Student: The target is the DUF1400 domain-containing protein from Merismopedia glauca.

Target sequence: MEFSVPLLRRLCLLFAAANVCLYSSSAIAAEKVVLTYGILRQSVPVEDLTTFAETGEMSSGLNFLFKATKQNPERVREVLTEPVDVNVVTLSRALNNPMGELILDRIGEVVRTPDDRANRQALRAALVESASSDNRVSLIEVMQNYPTSEIVVEGKGLARVYRQISDPLRRIQSVVEDLGI

Starting binder: QEEEEELEEEAEEAEEADDEGDFIILLRILFKSAIRAATFASRLGGEEYELFMREILASAEEQEEEEEQ

Computed backbone of the complex, before any changes:
């Protein structure tokens, strides 16, 4: 098997383009998740979560955290990796319209950038980027693709924001079903 | 109809996770619900879309009233 000179040139150009994209994007992958609950604050490196998701191996810090919070590691790994199937074009379109932006703003109340600015834009970027490789979104991908150094998660508000989205969804689905649409 | 059953099962899972303080489960369910709601909204006609938006806004307003009390 022989590589032709044109193929080698294409590979070199792709490598150079990849390097330019990395520098030009200035996109910061999140380095840690900061869990908050009132005055309580705990940081978890995204690298530790990534290794755990991929291999099942826990860092000592992650092992301590799971024990302190009574988490089942096998369950957590399943939760981190379970995908949601969604077409990236559909998702991007949905998140760039007023309803999608309203939903992202609700989430931005409890999933925030370190300075609590541009939360909508960060969330949209993380979700669309996560779907872009394989039309599947997992929680670990959202964390990896979140475009700031930290992801601040307010644990106290998670269930509230979930209900603020899911309860209206259930009501409107009932209305749509009654109308026969 | 499968969507209604899935939403009910999800709501039960969220309630259990909230009771147990399982933040990672809640976070995943939150993102899944967001994807579902946004993509569902993209399929709605104008009147249903506006109704859904009104329901989302009303849910946030209810939360503000509870916090004030």
């Amino acid at each position: 098997m022989e590589f032709s000179v044109p193929l080698l040139r294409r590979l070199c150009l792709l490598f150079a383009a990849a390097n330019v994209c990395l520098y030009s994007s200035s996109a910061i992958a999140a380095e840690k998740v900061v869990l908050t609950y009132g005055i309580l604050r705990q940081s978890v490196p995204v690298e530790d979560l990534t290794t755990f998701a991929e291999t099942g191996e826990m860092s000592s810090g992650l092992n301590f955290l799971f024990k302190a919070t009574k988490q089942n590691p096998e369950r957590v790994r399943e939760v981190l990796t379970e995908p949601v199937d969604v077409n990236v074009v559909t998702l991007s379109r949905a998140l760039n319209n007023p309803m999608g932006e309203l939903i992202l703003d609700r989430i931005g109340e409890v999933v925030r950038t370190p300075d609590d600015r541009a939360n909508r834009q960060a969330l949209r970027a993380a979700l669309v980027e996560s779907a872009s490789s394989d039309n599947r979104v997992s929680l670990i991908e959202v964390m990896q693709n979140y475009p700031t150094s930290e992801i601040v998660v307010e644990g106290k508000g998670l269930a509230r924001v979930y209900r603020q989205i899911s309860d209206p969804l259930r009501r409107i689905q009932s209305v749509v079903e009654d109308l026969g649409i | 109809q499968e969507e209604e059953e899935e939403l009910e099962e999800e709501a039960e899972e969220a309630e259990e996770a909230d009771d147990e303080g399982d933040f990672i489960i809640l976070l995943r369910i939150l993102f899944k619900s967001a994807i579902r709601a946004a993509t569902f909204a993209s399929r709605l006609g104008g009147e249903e879309y506006e109704l859904f938006m009104r329901e989302i806004l009303a849910s946030a307003e209810e939360q503000e009233e509870e916090e004030e009390q």

All structures and binding outcomes here are computed predictions, not measurements.

The first candidate carries S42W and F52Y. Binder Ser42, in helix 2, grazes target Ala94, while Phe52, in helix 3, rests against target Met99, Pro168, Leu169 and Ile172. Is this an improvement?

Tutor: No, it's a predicted step backward. Trp42 reaches target Thr90, Arg93 and Ala94. Tyr52 keeps the old contacts and hydrogen-bonds to the target's Ile165 backbone. Burying a hydroxyl in a greasy patch may cost more than that bond repays, but the bulky tryptophan could also be responsible.

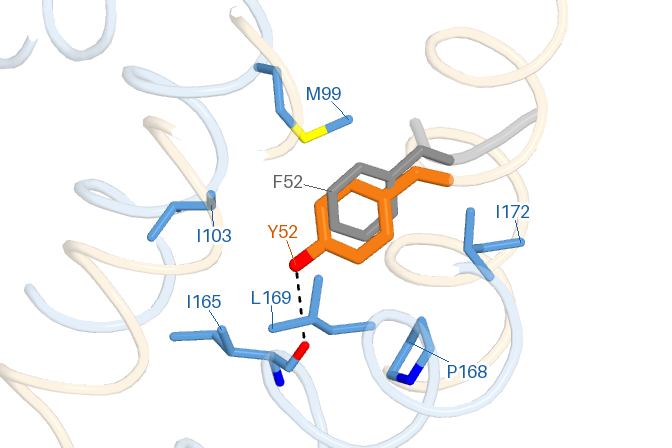
F52Y near target Met99, Pro168, Leu169 and Ile172, with the old side chain gray, the new one orange and target residues blue. In every panel, a dashed line is a polar contact in that particular model; the text follows the consensus of the predictions, so the two can differ.

Student: Next are Y49Q and E67M, in helix 3. Tyr49 hydrogen-bonds to target Asn97 and the backbone of Met99, and Glu67 brushes target Arg160. Does binding survive intact?

Tutor: Yes, intact in the model, though the starting design remains the parent. Gln49 loses those bonds, while Met67 settles against Arg160. Either the bonds matter little or gains elsewhere offset them.

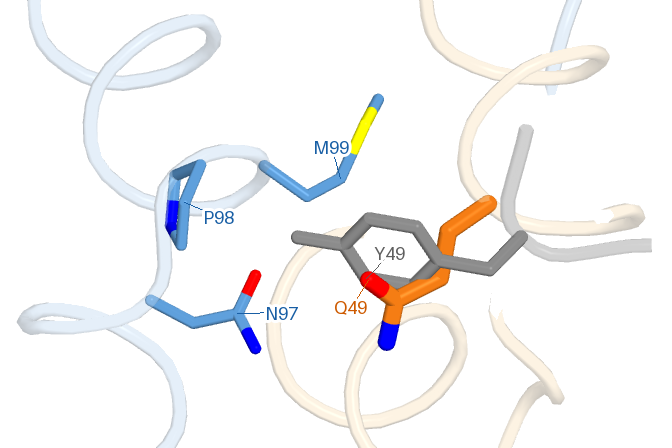
Y49Q beside target Asn97, Pro98 and Met99.

Student: Are Q1S and Q63H an upgrade? Gln1, at the binder's tip, has no steady partner, and Gln63, in helix 3, lies against target Arg160 and Gln164.

Tutor: Yes, a predicted upgrade, and this becomes the parent. Ser1 hydrogen-bonds to target Glu177, His63 keeps the same neighbours, and binder Glu8 gains a salt bridge with target Arg170. The added polar contacts may help, but neither replacement can be credited alone.

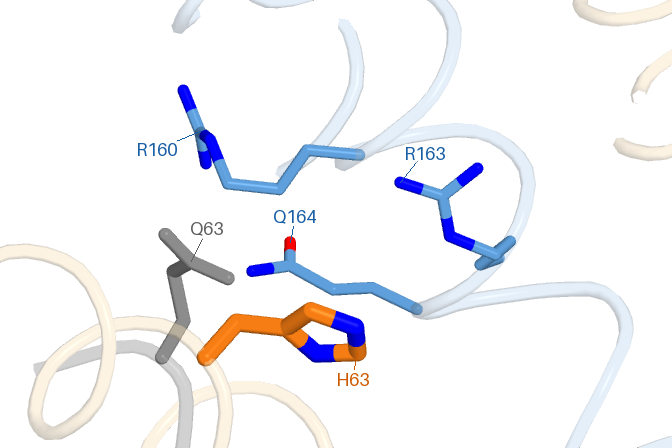
Q63H with target Arg160, Arg163 and Gln164.

Student: Tell me what L30R and Y49W do to affinity. Leu30, in helix 2, nestles among target Ile107, Val161 and Tyr162, and Tyr49 still bonds to Asn97 and Met99.

Tutor: They lower predicted affinity sharply. The binder cannot be placed reliably, so there are no new contacts to read. I suspect arginine, since burying a charge among hydrophobic side chains is costly, though Trp49 may contribute.

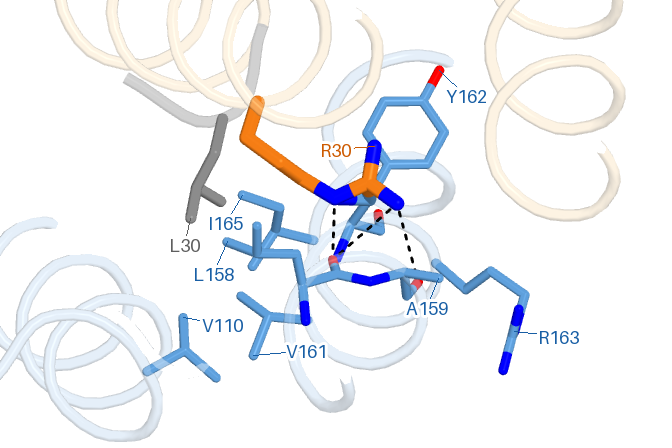
L30R near target Leu158, Val161, Tyr162 and Ile165.

Student: Do F31W and S59L impair binding? Phe31, in helix 2, fills a pocket of target Val111, Leu123, Leu127, Leu139 and Val142. Ser59, in helix 3, touches target Pro168.

Tutor: No, modelled binding is left intact, and the parent stays. Trp31 keeps the pocket contacts except Val111, and Leu59 adds target Gln164. The pocket seems able to accept a larger aromatic ring in this combination.

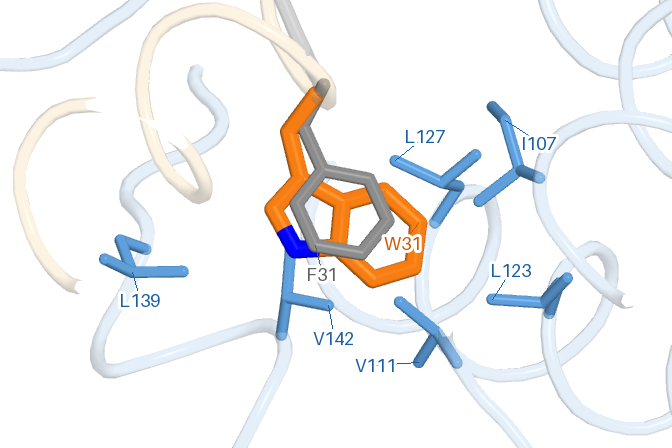
F31W among target Val111, Leu123, Leu127, Leu139 and Val142.

Student: Does the binder do better with S33P and S42L, both in helix 2? Ser33 sits against target Tyr162, and Ser42 just reaches Ala94.

Tutor: No, it is predicted to bind far worse. Pro33 still meets Tyr162 and Leu42 gains target Arg93 and Asn97, but binder Glu10 loses its hold on Tyr162. Proline lacks the backbone hydrogen a helix needs, so it plausibly distorts this central helix.

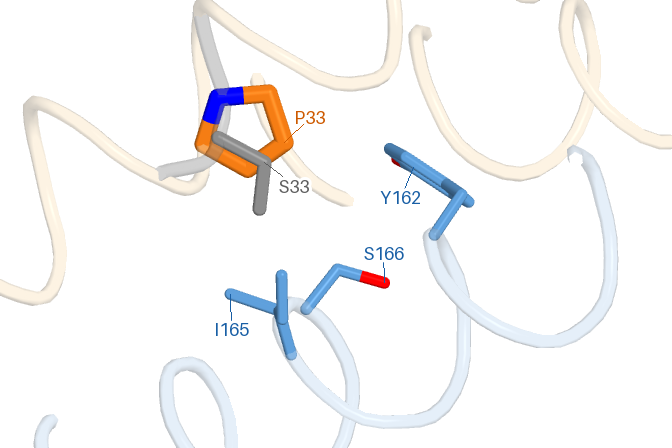
S33P beside target Tyr162, Ile165 and Ser166.

Student: Would R28Y with S42D be an improvement? Arg28, in helix 2, leans on target Val79 and makes a salt bridge and a backbone hydrogen bond with Glu82. Ser42 again skims Ala94.

Tutor: No, it's computed to be on par, so the parent stands. Tyr28 gives up those bonds but lies along target Val79, Glu82 and Val84, while Asp42 forms a salt bridge with target Arg93. Losses and gains may cancel.

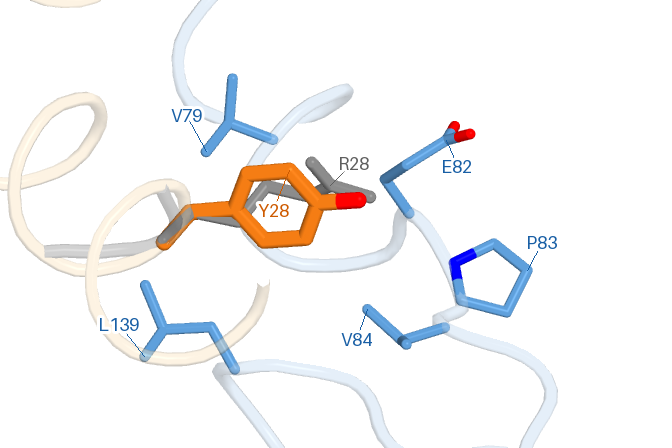
R28Y with target Val79, Glu82 and Val84.

Student: Now F31W comes with L44A. Phe31 occupies its hydrophobic pocket, and Leu44, in the loop after helix 2, lightly touches target Ile172 and Val176. Does binding survive?

Tutor: No, it weakens greatly in the prediction. Ala44 has no steady contact, and Trp31 retains only Leu139. Since tryptophan is tolerated alongside S59L, it cannot simply be too big. Leu44 may support the binder's fold, or Leu59 may compensate in the earlier candidate.

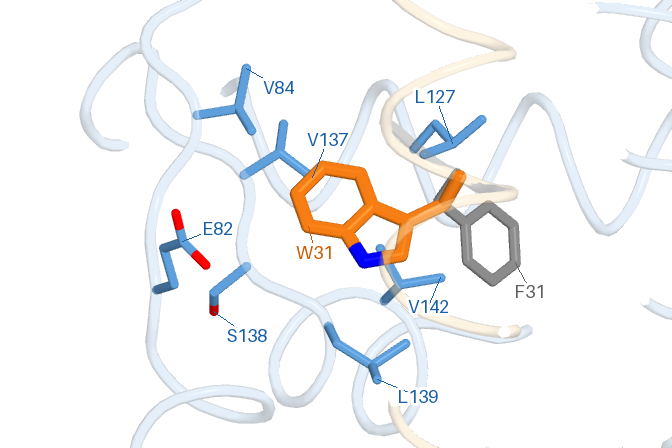
F31W near target Leu127, Val137, Leu139 and Val142.

Student: Are E3L and E10D, in helix 1, an upgrade? Glu3 hydrogen-bonds to target Gln173, and Glu10 both touches and hydrogen-bonds to target Tyr162.

Tutor: Yes, the model shows an upgrade, and both carry into the new parent. Leu3 rests on Gln173, which now bonds to binder Ser1, and binder Arg36 bonds to the target's Asp85 backbone. Asp10 hardly reaches Tyr162. Removing a negative charge near target Glu177 might help, but the contacts don't clearly explain the gain.

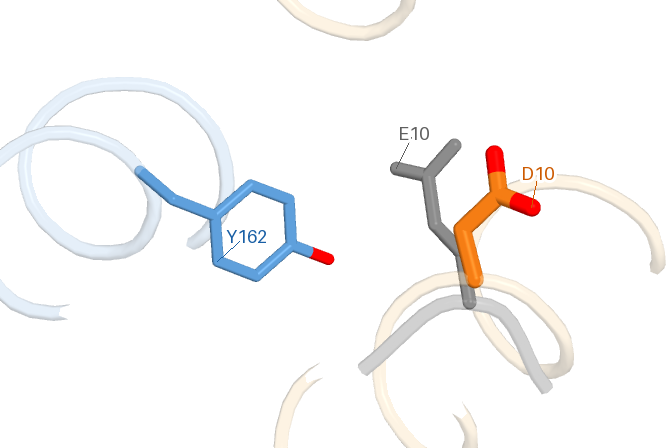
E10D beside target Tyr162.

Student: Tell me what F31M and A38K do to affinity. Phe31 contacts target Val111, Leu123, Leu139 and Val142. Ala38, also in helix 2, sits loosely by target Ala94, Leu95, Gly100 and Ile103.

Tutor: They lower it greatly, by prediction. Met31 shifts toward target Val137 and Ser138, keeping only Leu139. Lys38 pushes among alanine's neighbours and reaches target Leu104, while binder Ala34 and Ile35 lose contacts. A poorly filled pocket, a buried charge, or both could explain it.

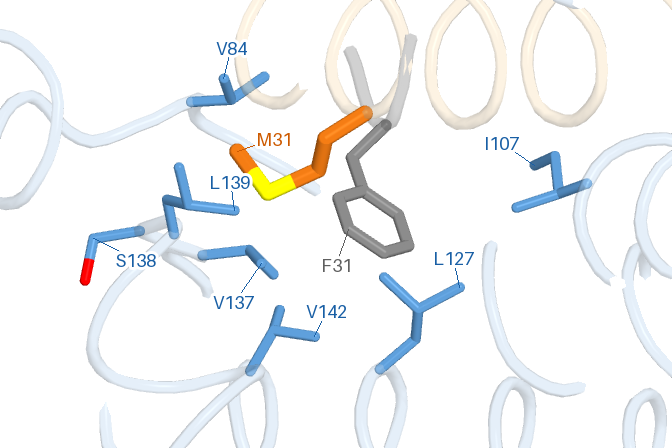
F31M near target Val137, Ser138, Leu139 and Val142.

Student: Do E48N and E67M, in helix 3, impair binding? Glu48 lies against target Val176 and Ile181, and Glu67 now has a salt bridge with target Arg160.

Tutor: No, predicted binding is left intact, and neither is kept. Asn48 makes only glancing contact, and Met67 touches Arg160 without the charge pairing. These peripheral contacts appear dispensable.

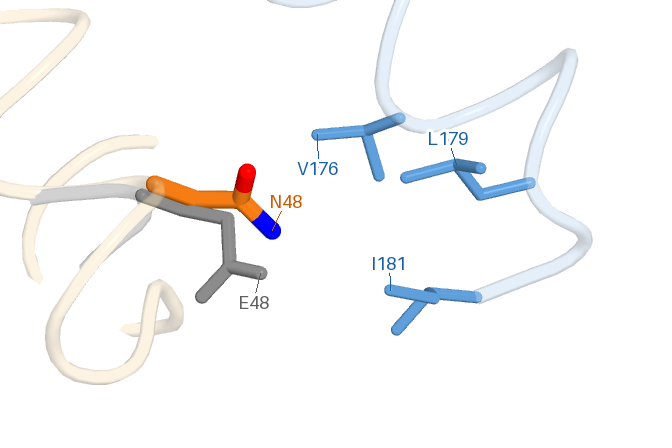
E48N with target Val176, Leu179 and Ile181.

Student: Is binding better with F23L and E67D? Phe23, at the start of helix 2, meets target Leu35, Tyr37, Gly155 and Leu158, and Glu67 pairs with Arg160.

Tutor: No, about the same in the model, so the parent holds. Leu23 loses only Leu35, and Asp67 preserves the salt bridge. A smaller hydrophobic side chain seems sufficient at 23.

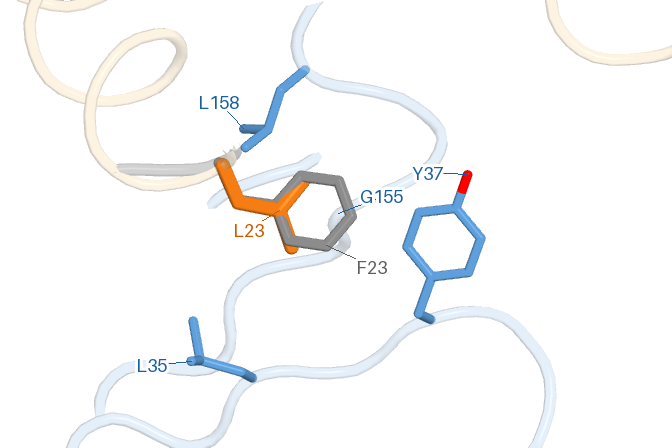
F23L among target Leu35, Tyr37, Gly155 and Leu158.

Student: Do E13K and L27V improve on the parent? Glu13, in helix 1, forms a salt bridge with target Arg75. Leu27, in helix 2, contacts target Leu139 and Val153.

Tutor: No, they are predicted to be on par and aren't adopted. Lys13 has no steady partner, and Val27 exchanges Val153 for target Leu158. The salt bridge looks optional, and valine probably preserves enough hydrophobic contact.

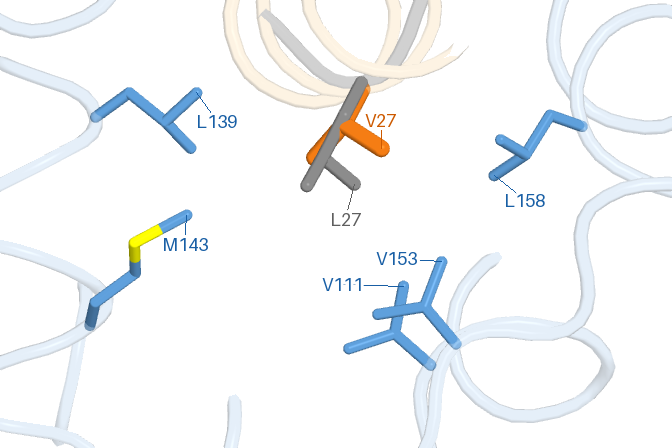
L27V near target Leu139, Val153 and Leu158.

Student: R28Y and S42D return on the current parent. Here Arg28 touches target Val79 and bonds to the Glu82 backbone, and Ser42 brushes target Thr90 and Ala94. Does binding come through intact?

Tutor: Yes, computed binding is intact, with no change of parent. Again Tyr28 adds target Val84 and Asp42 pairs with target Arg93. An attractive new salt bridge need not bring a net gain.

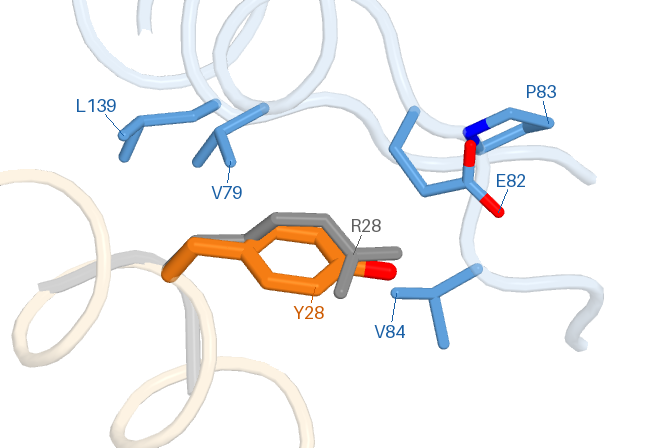
R28Y alongside target Val79, Glu82 and Val84.

Student: Are D18G and L44F an upgrade? Asp18, late in helix 1, touches target Ala159 and forms a salt bridge with Arg163. Leu44 grazes target Val176.

Tutor: No, a large predicted downgrade. Gly18 loses both partners, although binder Asp19 takes over the salt bridge, and Phe44 presses against Val176. Glycine may loosen helix 1. Alternatively, Leu44 may have a structural role, since both candidates replacing it fare badly, but neither isolates it.

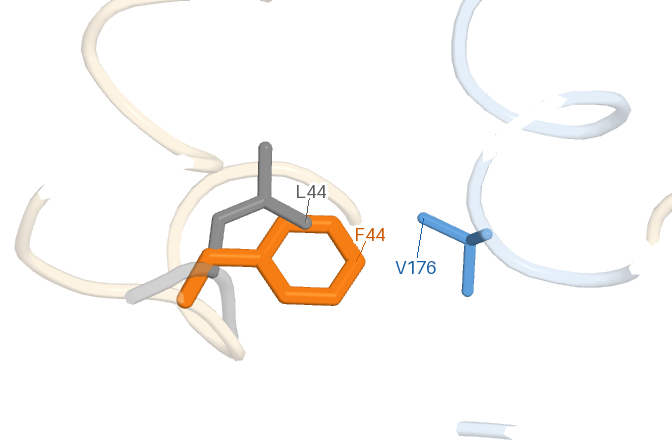
L44F beside target Val176.

Student: Tell me what R28H and A34G do to affinity. Arg28 has its contacts with Val79 and Glu82, and Ala34, midway along helix 2, touches target Ile107.

Tutor: They leave predicted affinity essentially unchanged, and the parent stays. His28 keeps both neighbours without the hydrogen bond. Gly34 largely lets go of Ile107, but binder Phe31 picks it up, which may compensate.

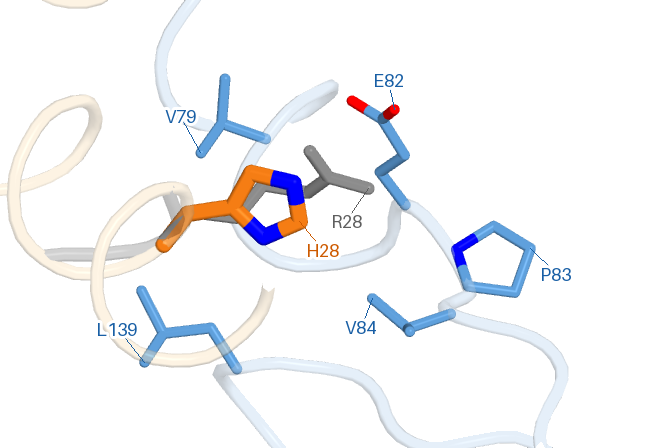
R28H with target Val79, Glu82 and Val84.

Student: Do F52V and H63T impair binding? Phe52 covers target Met99, Pro168, Leu169 and Ile172. His63 now lies against target Arg163 and Gln164 and hydrogen-bonds to Asp167.

Tutor: Yes, modelled binding is impaired. Val52 loses Pro168 and Leu169, and Thr63 trades histidine's partners for target Arg160. Valine probably underfills the patch, though the lost hydrogen bond may matter too.

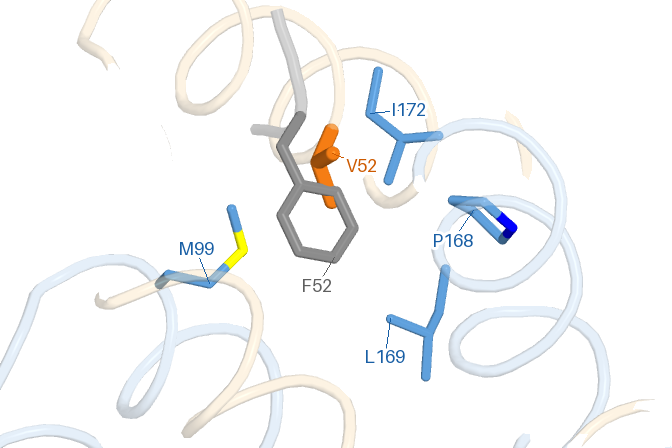
F52V among target Met99, Pro168, Leu169 and Ile172.

Student: Which design comes out best?

Tutor: The parent carrying Q1S, E3L, E10D and Q63H. It is predicted to bind better than the start, with a confidently modelled interface.

Final binder: SELEEELEEDAEEAEEADDEGDFIILLRILFKSAIRAATFASRLGGEEYELFMREILASAEEHEEEEEQ

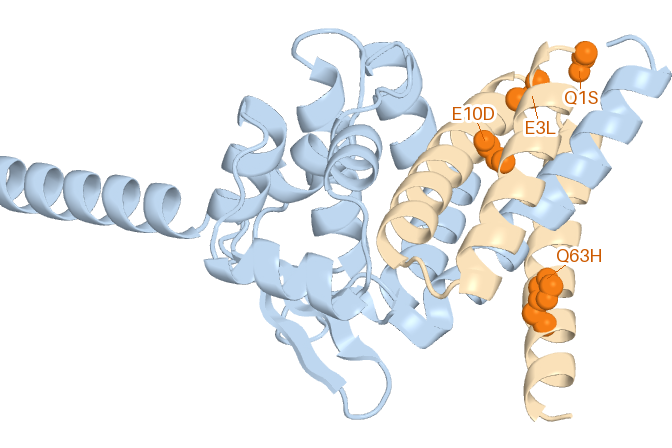
The final complex, with the target pale blue, the binder pale orange and side chains that differ from the start as orange spheres.

Student: What does this target want from a binder?

Tutor: The predictions favor a hydrophobic helix 2 at the centre. Binder Leu30 meets target Ile107, Val161 and Tyr162, an aromatic at 31 fills the pocket by target Leu123, Leu139 and Val142, and Ile35 contacts target Val84, Val86 and Leu91. Positions 23 and 27 tolerate somewhat smaller hydrophobic residues. Binder Phe40 and Phe52 cover the target's Leu169 and Ile172, and both candidates replacing Phe52 fare worse.

Around that core, the favored design has Ser1 and Leu3 by target Gln173, Asp10 in helix 1, and His63 by target Asp167. Binder positions 13, 28, 48 and 67 appear permissive.

The predictions argue against positive charges at 30 or 38, proline within helix 2, methionine at 31, glycine at 18 and replacing Leu44. Because the replacements come in pairs, each warning is an inference.